The target was a bacterial IDEAL domain-containing protein.

Target sequence: MKTKKEVLTSYLETAEETLLKINIRMEYVNKRHGEEQKQSFLRDLAELTADKKETENWVEFLKEEISKEK

Starting nanobody (VHH), numbered sequentially along the chain: QVQLVESGGGLVQPGGRLRLSCAASGFTTSIDLMQWYRQSPGTERELVAAILIEGGRTDYGDSVKGRFTISRDNAKTTVYLEMNSLKPEDTATYYCSALASKKEYWGRGTQVTVSS

Structure prediction before any mutation:
């Protein structure tokens, strides 16, 4: 049976990978933006920004909870 | 309560100008995108202008490029639409929208009428 600390650490690793994936996707959207002038690319960036903010909050929560474990 | 309130609409002659305002209040998370849409009776709503709050990047509908300018005041969470060289086909109800945490919010609209 995994400990709480082991589970939290696994969640943190996944969350940090998610942030990396979001940043990579944002680079793609930014690079592509000038090639197609449809309004959808600003909405894409806004939604990725929202995902990033939520994931950053999750990372912060996980780090705090890990610090409470022995 | 989350609220978007548009103002600045009115009656103006062709070639005139108007400045619309959209005041956002009650948001507990930061706004990511603010937009202006417009709609005439019997038509589909169309995007007029958009601004990405972080970075200030903008986009415009083809029919208003070069005539309309979207801008923002982050200190008050207010966006503006400067409308110049107005034409009768710009007559519509103009709606403000905001995207915050993937939720979309709408104002009640403000009427713009361009007529002789």
């Amino acid at each position: 049976m995994k400990t709480k600390k082991e589970v939290l650490t696994s969640y943190l690793e996944t969350a940090e990978e998610t942030l990396l994936k979001i940043n990579i996707r944002m680079e793609y959207v930014n690079k592509r933006h000038g090639e197609e002038q449809k309004q959808s690319f600003l909405r894409d960036l806004a939604e990725l920004t929202a995902d990033k903010k939520e994931t950053e909050n999750w990372v912060e929560f996980l780090k705090e909870e890990i610090s409470k474990e022995k | 309560q989350v609220q978007l309130v548009e103002s600045g609409g009115g009656l103006v002659q062709p070639g005139g100008r108007l400045r619309l305002s959209c005041a956002a209040s009650g948001f507990t998370t930061s706004i990511d995108l603010m937009q202006w849409y417009r709609q005439s009776p019997g038509t589909e709503r169309e995007l007029v202008a958009a601004i990405l709050i972080e970075g200030g990047r903008t986009d415009y509908g083809d029919s208003v490029k070069g005539r309309f300018t979207i801008s923002r005041d982050n200190a008050k969470t207010t966006v503006y639409l400067e409308m110049n060289s107005l034409k009768p086909e710009d007559t519509a109800t103009y709606y403000c929208s905001a995207l915050a945490s993937k939720k979309e919010y709408w104002g009640r609209g403000t009427q713009v009428t361009v007529s002789s």

All structures were computed rather than measured, as was every verdict on whether a substitution strengthened binding, weakened it or left it alone.

The first design, D59Y, was predicted to bind more tightly than the starting nanobody. In CDR2, Asp59 had rested against the target's Leu42, whereas Tyr59 lay against Gln37 and Lys38 in a target loop and the adjoining Gln39. The ring probably offered these long polar side chains a broader surface to pack on. Although the binder's Arg57 lost contact with the target's Phe41, this became the working design.

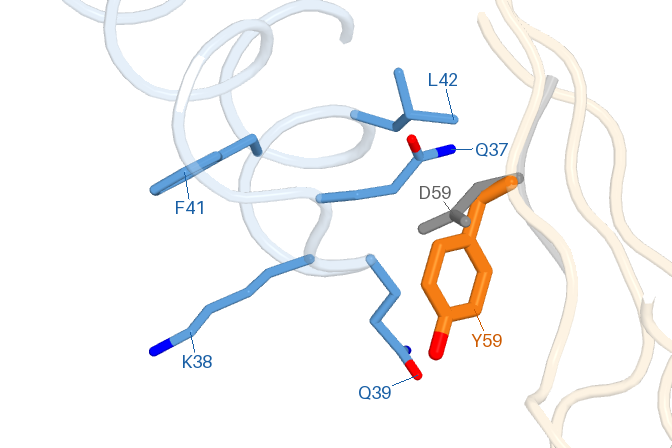
D59Y near target residues Gln37, Lys38, Gln39 and Leu42, with the old side chain gray, the new one orange and the target's residues blue. Here and below, any dashes link polar atoms that lie close in one sampled model; the discussion ignores those that don't recur across predictions.

L52F, also in CDR2, was predicted to impair binding. Phenylalanine met the same target residues as leucine had, Leu42, Leu45 and Ala46, but the nanobody shifted. Its Asp32 moved from the target's Ala46 to Thr49, its Leu33 left Arg43, and its framework Leu47 left Gln39. In this setting the ring seemed to fit only at the expense of other packing, so leucine stayed.

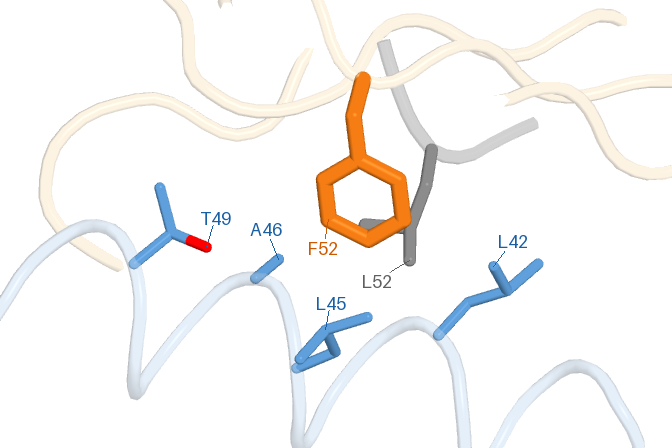
L52F beside the target's Leu42, Leu45, Ala46 and Thr49.

With L99N in CDR3, the nanobody was predicted to bind far more weakly. Leu99 had only grazed the target's Arg43, Ala46 and Glu47, yet the asparagine variant could not be placed on the target with confidence. Such light contacts hardly explained the loss; the leucine may have supported CDR3 or sheltered the neighboring interface.

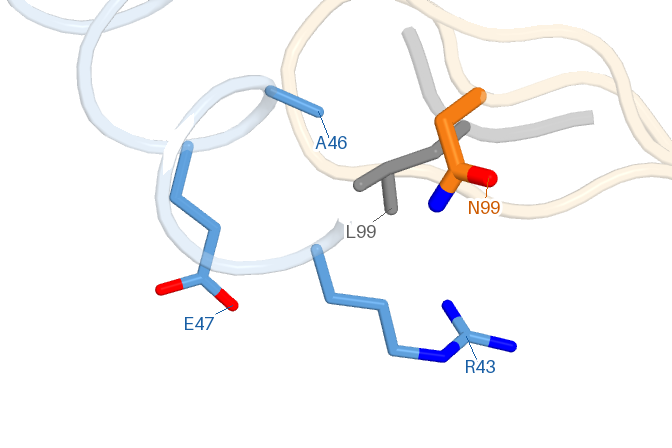
L99N with target residues Arg43, Ala46 and Glu47.

A50S left predicted binding essentially unchanged. Ala50 of CDR2 had brushed the target's Leu42, and serine brushed both Leu42 and Gln39. There was apparently room for a hydroxyl but little for it to do, and the working design kept alanine.

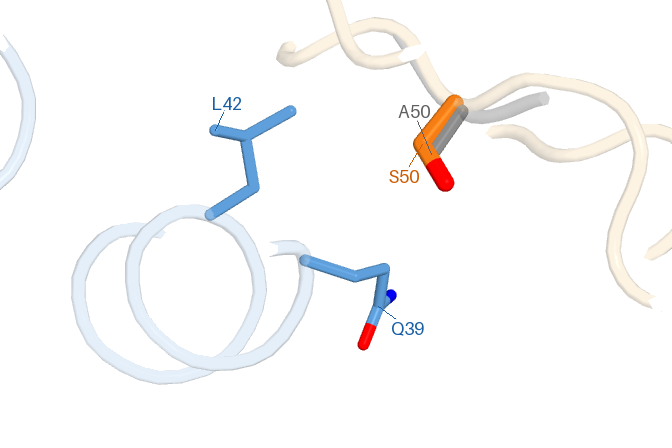
A50S near the target's Gln39 and Leu42.

The CDR1 substitution L33F was predicted to weaken binding. Leu33 had sat against Leu42, Arg43 and Ala46 on the target helix, and phenylalanine kept these partners while also reaching Gln39. The contacts alone gave no reason for the decline, though a rigid ring may have fitted this central spot less comfortably.

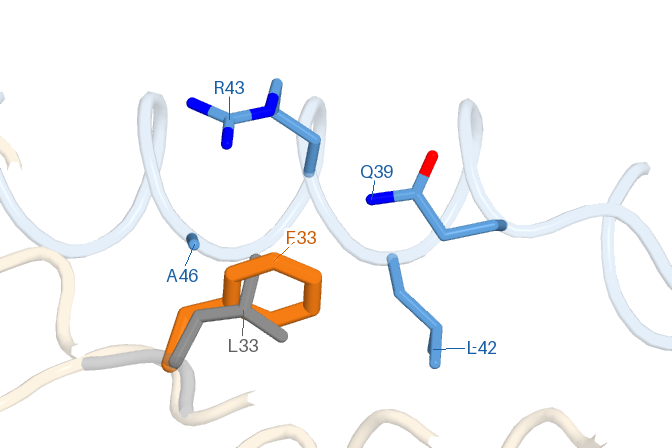
L33F against target residues Gln39, Leu42, Arg43 and Ala46.

R57L in CDR2 was predicted to improve binding. Arg57 had hydrogen-bonded to the target's Asn30 and packed against His33 and Leu42; leucine gave up the bond but kept the packing. Elsewhere, the binder's framework Tyr37 gained a hydrogen bond to the target's Gln39, and the backbone of its Thr58 gained one to His33. A compact nonpolar side chain probably let the surfaces settle together better than a long charged one. The working design now carried D59Y + R57L.

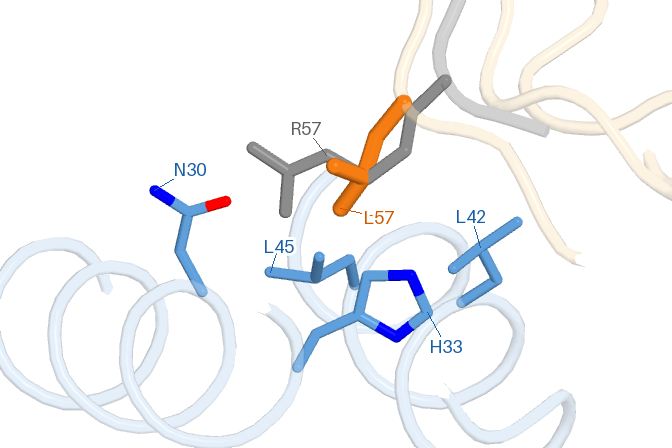
R57L among the target's Asn30, His33, Leu42 and Leu45.

The design carrying S101I was predicted to bind more weakly. Ser101 in CDR3 had scarcely reached the target's Ala50, and isoleucine packed against it. The extra contact did not account for the result, but a bulky, branched residue may have suited the loop less well than serine, which was retained.

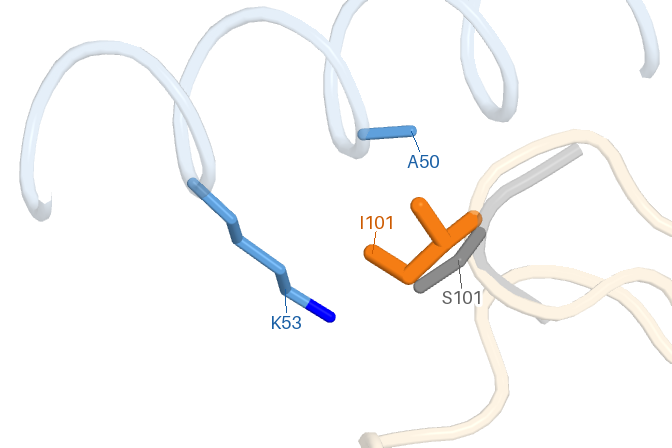
S101I near the target's Ala50 and Lys53.

Binding was predicted to suffer with L33I. Isoleucine touched the target's Leu42, Arg43 and Ala46 just as leucine had, and the backbone of the binder's Tyr60 gained a hydrogen bond to Gln37. However, the target's Lys53 lost its hydrogen bond with the binder's Ser30 and its salt bridge with Asp32, while Lys102 of CDR3 came off the target's Glu47. Taken with the phenylalanine result, this suggested that the site depended on leucine's shape as well as its hydrophobicity.

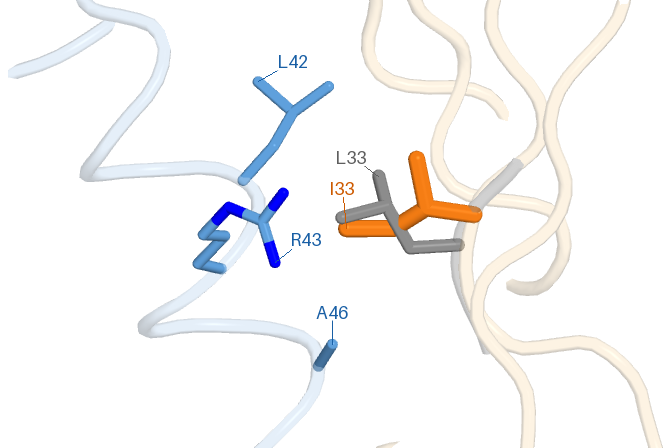
L33I against target residues Leu42, Arg43 and Ala46.

A50F was predicted to impair binding severely. Where alanine had made only glancing contact with the target's Leu42, phenylalanine left the nanobody without a reliable binding pose. Since serine had been tolerated, the likeliest explanation was a lack of room for the ring.

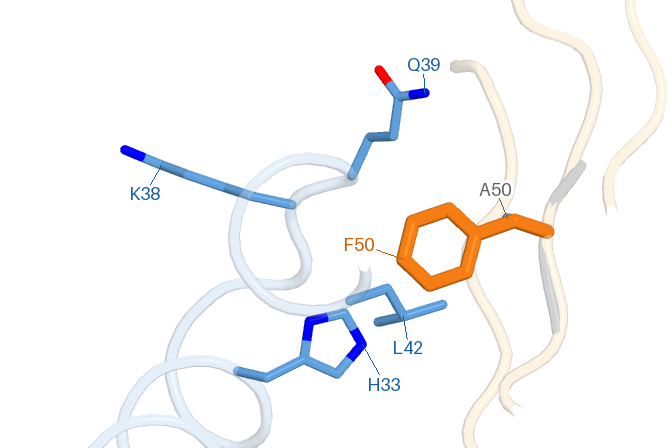
A50F laid onto the working design's pose, with the target's His33, Lys38, Gln39 and Leu42.

For L57P, predicted binding stayed about the same. Leu57 had packed against the target's His33 and Leu42, and proline held on to Leu42 alone. A small nonpolar ring on that residue was apparently enough, but it offered no clear advantage, so leucine remained.

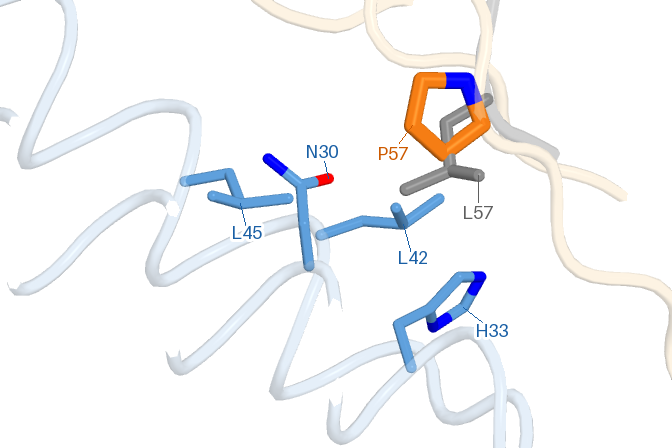
L57P with target residues Asn30, His33, Leu42 and Leu45.

T29S made no appreciable difference to predicted binding. Neither threonine nor serine at this CDR1 position touched the target consistently, so removing a methyl group had little to act on. The substitution was not carried forward.

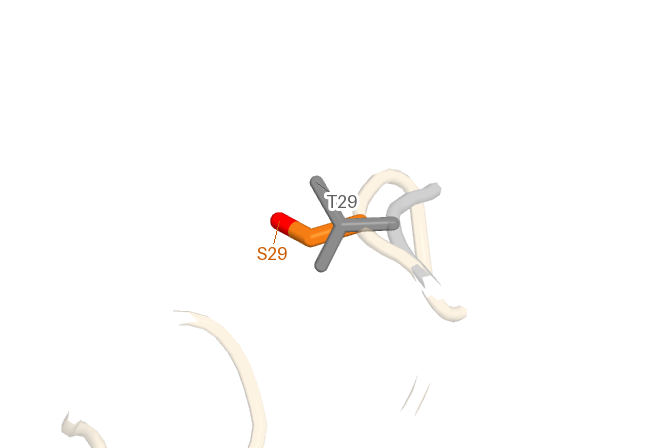
T29S, with no target residue close enough to be drawn.

The L57G design was predicted to bind more weakly. Leucine's packing against the target's His33 and Leu42 dwindled to a faint touch on Leu42, and a new contact between the binder's Leu52 and that same residue did not compensate. Glycine probably left too little nonpolar surface, and may have loosened the loop in a way proline had not.

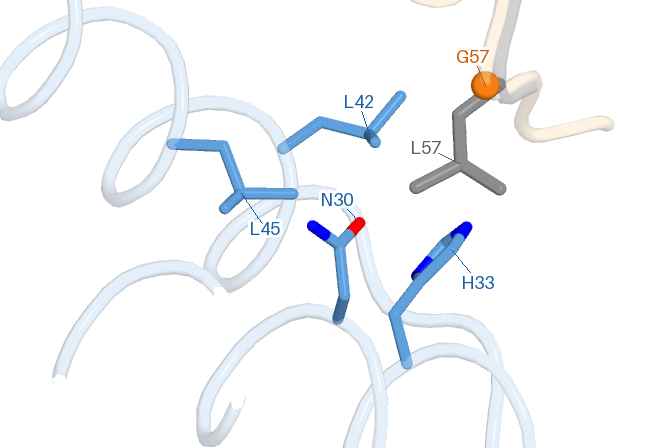
L57G near the target's Asn30, His33, Leu42 and Leu45.

L52F, tried again with Leu57 now present, was predicted to improve binding. Phenylalanine packed on the target's Leu45 and Ala46, as leucine had; the binder's Leu99 now pressed against Arg43, while its Leu33 lost Ala46. Only position 57 distinguished this from the earlier attempt, so replacing the arginine had presumably allowed the larger ring to settle on this hydrophobic patch. The working design became D59Y + R57L + L52F.

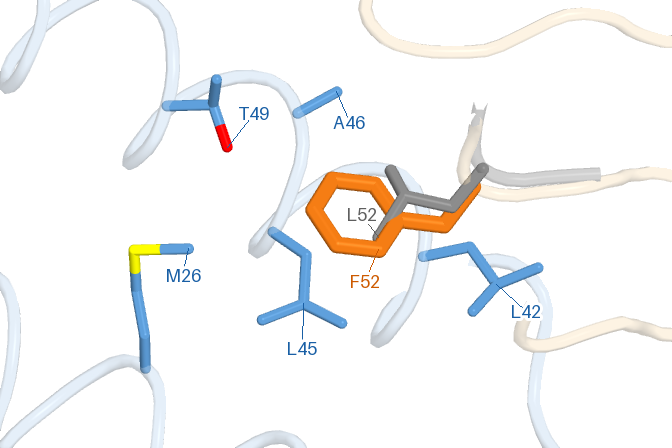
L52F with target residues Met26, Leu42, Leu45, Ala46 and Thr49.

The reversion Y59D was predicted to impair binding. Tyrosine had lain along the target's Gln37, Lys38 and Gln39. Aspartate lost Lys38, although it reached Leu42 and both touched and hydrogen-bonded to His33. The hydrogen bonds from the binder's Tyr37 to Gln39 and its Thr58 backbone to His33 disappeared, as did Leu99's packing on the target's Arg43. Tyrosine was kept, and seemed to help position the nanobody well beyond its own contacts.

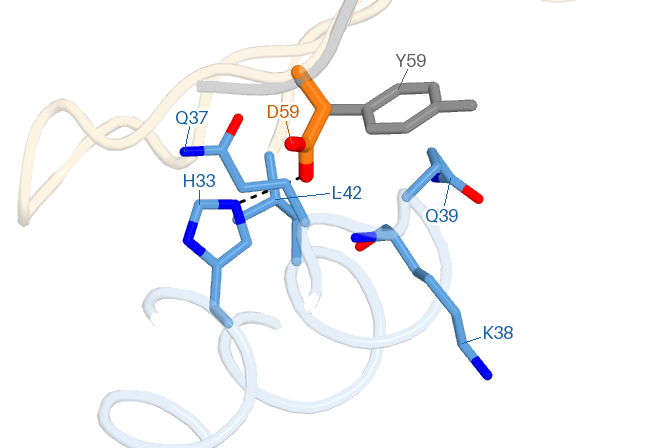
Y59D among the target's His33, Gln37, Lys38, Gln39 and Leu42.

With F52V, the nanobody was predicted to bind much more weakly. Phe52 had covered the target's Leu45 and Ala46, whereas valine touched Leu42 and Leu45. The binder's Leu33 regained Ala46, but its Leu99 lost Arg43. The short, branched side chain probably could not fill the space that leucine or phenylalanine had occupied.

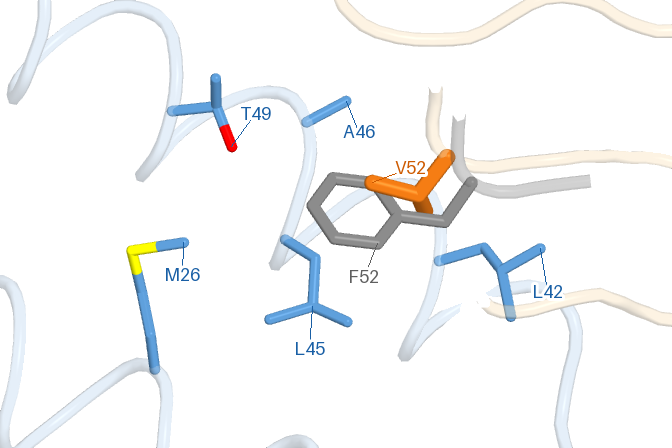
F52V beside target residues Met26, Leu42, Leu45, Ala46 and Thr49.

T58H was predicted to preserve binding at much the same level. This CDR2 residue hydrogen-bonded to the target's His33 through its backbone, which histidine could do equally well. The binder's Gln35 gained a hydrogen bond to the target's Arg43, and its Lys102 a salt bridge to Glu47, without evident benefit. Threonine stayed.

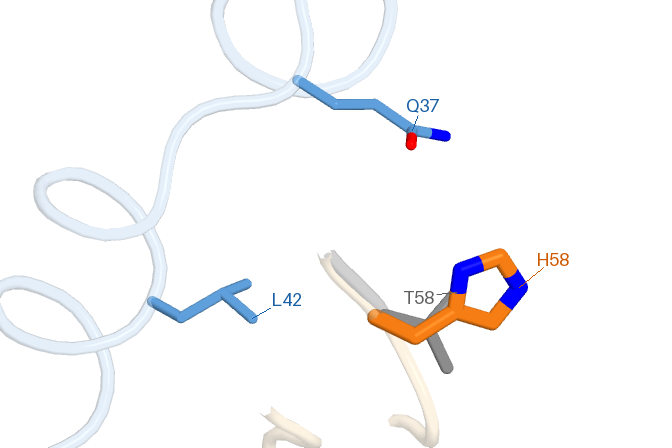
T58H near the target's Gln37 and Leu42.

F52Y also had little effect on predicted binding. Tyrosine retained phenylalanine's packing on the target's Leu45 and Ala46 and added a hydrogen bond to Thr49. That bond may merely have repaid the cost of taking the hydroxyl out of water, and the working design kept phenylalanine.

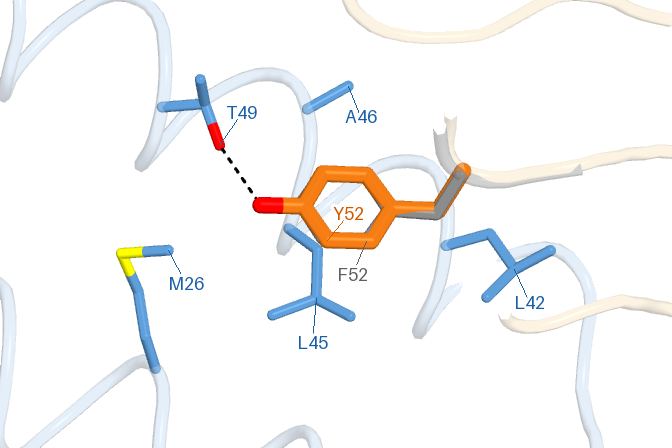
F52Y with target residues Met26, Leu42, Leu45, Ala46 and Thr49.

The I51V design was predicted to bind about as tightly as the working design. Both side chains at this CDR2 position only skimmed the target's Leu42, so the slightly smaller valine changed little at the interface. Isoleucine was retained.

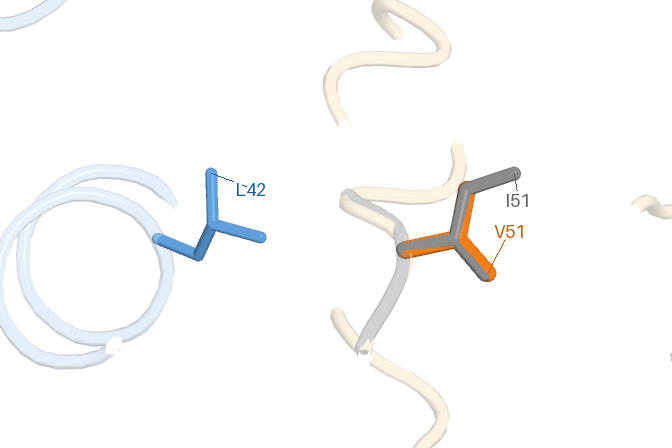
I51V near the target's Leu42.

D32S in CDR1 was predicted to weaken binding. Serine kept aspartate's packing against the target's Ala46 and Thr49 but lost the salt bridge to Lys53. The binder's Phe52 also came away from Ala46, and its Leu99 from Arg43. The charge pair probably anchored this edge of the interface and steadied the packing nearby, so aspartate stayed.

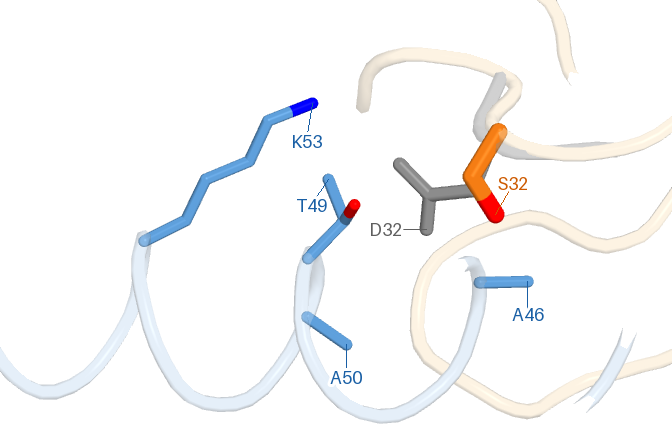
D32S with the target's Ala46, Thr49, Ala50 and Lys53.

The best design overall was therefore D59Y + R57L + L52F. It had a confidently modelled interface and was predicted to bind far more tightly than the starting nanobody.

Its sequence was: QVQLVESGGGLVQPGGRLRLSCAASGFTTSIDLMQWYRQSPGTERELVAAIFIEGGLTYYGDSVKGRFTISRDNAKTTVYLEMNSLKPEDTATYYCSALASKKEYWGRGTQVTVSS

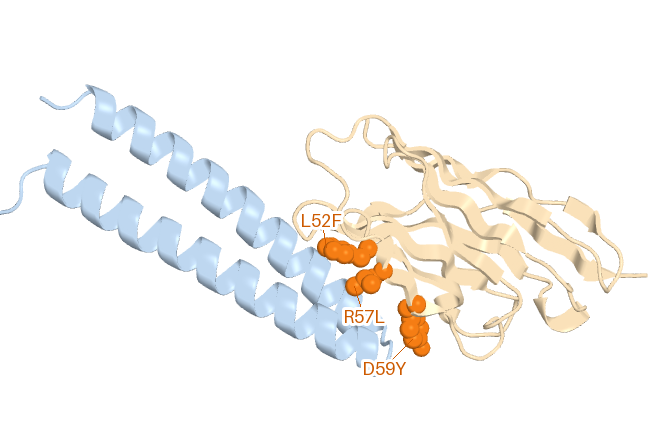
The whole final complex, with the target pale blue, the binder pale orange and the side chains that differ from the start as orange spheres.

The predictions favored a binder that covered the target's helical patch of Leu42, Leu45 and Ala46 with well-fitted nonpolar side chains. That meant leucine at binder position 33, leucine or proline at 57, and phenylalanine or tyrosine at 52, although phenylalanine helped only once Arg57 had been replaced. Tyr59 was preferred along the target's Gln37 to Gln39, and Leu99 against its Arg43.

Around this core, the best model paired polar and charged groups. The binder's Ser30 and Asp32 engaged the target's Lys53, its Lys102 met Asp51, and its Glu104 met Arg43. Gln35 and Tyr37 of the binder hydrogen-bonded to the target's Gln39, and the backbone at 58 to His33. Of the salt bridges, only Asp32's was tested directly, and the predictions favored keeping it.

They argued against a large ring at binder position 50, where alanine or serine sufficed, and against asparagine at 99, valine at 52, glycine or arginine at 57, aspartate at 59, isoleucine at 101, and isoleucine or phenylalanine at 33. Positions 29, 51 and 58 tolerated the substitutions tried. Added contacts or hydrogen bonds alone were a poor guide, and the predictions favored side chains whose size and shape let the rest of the interface stay seated.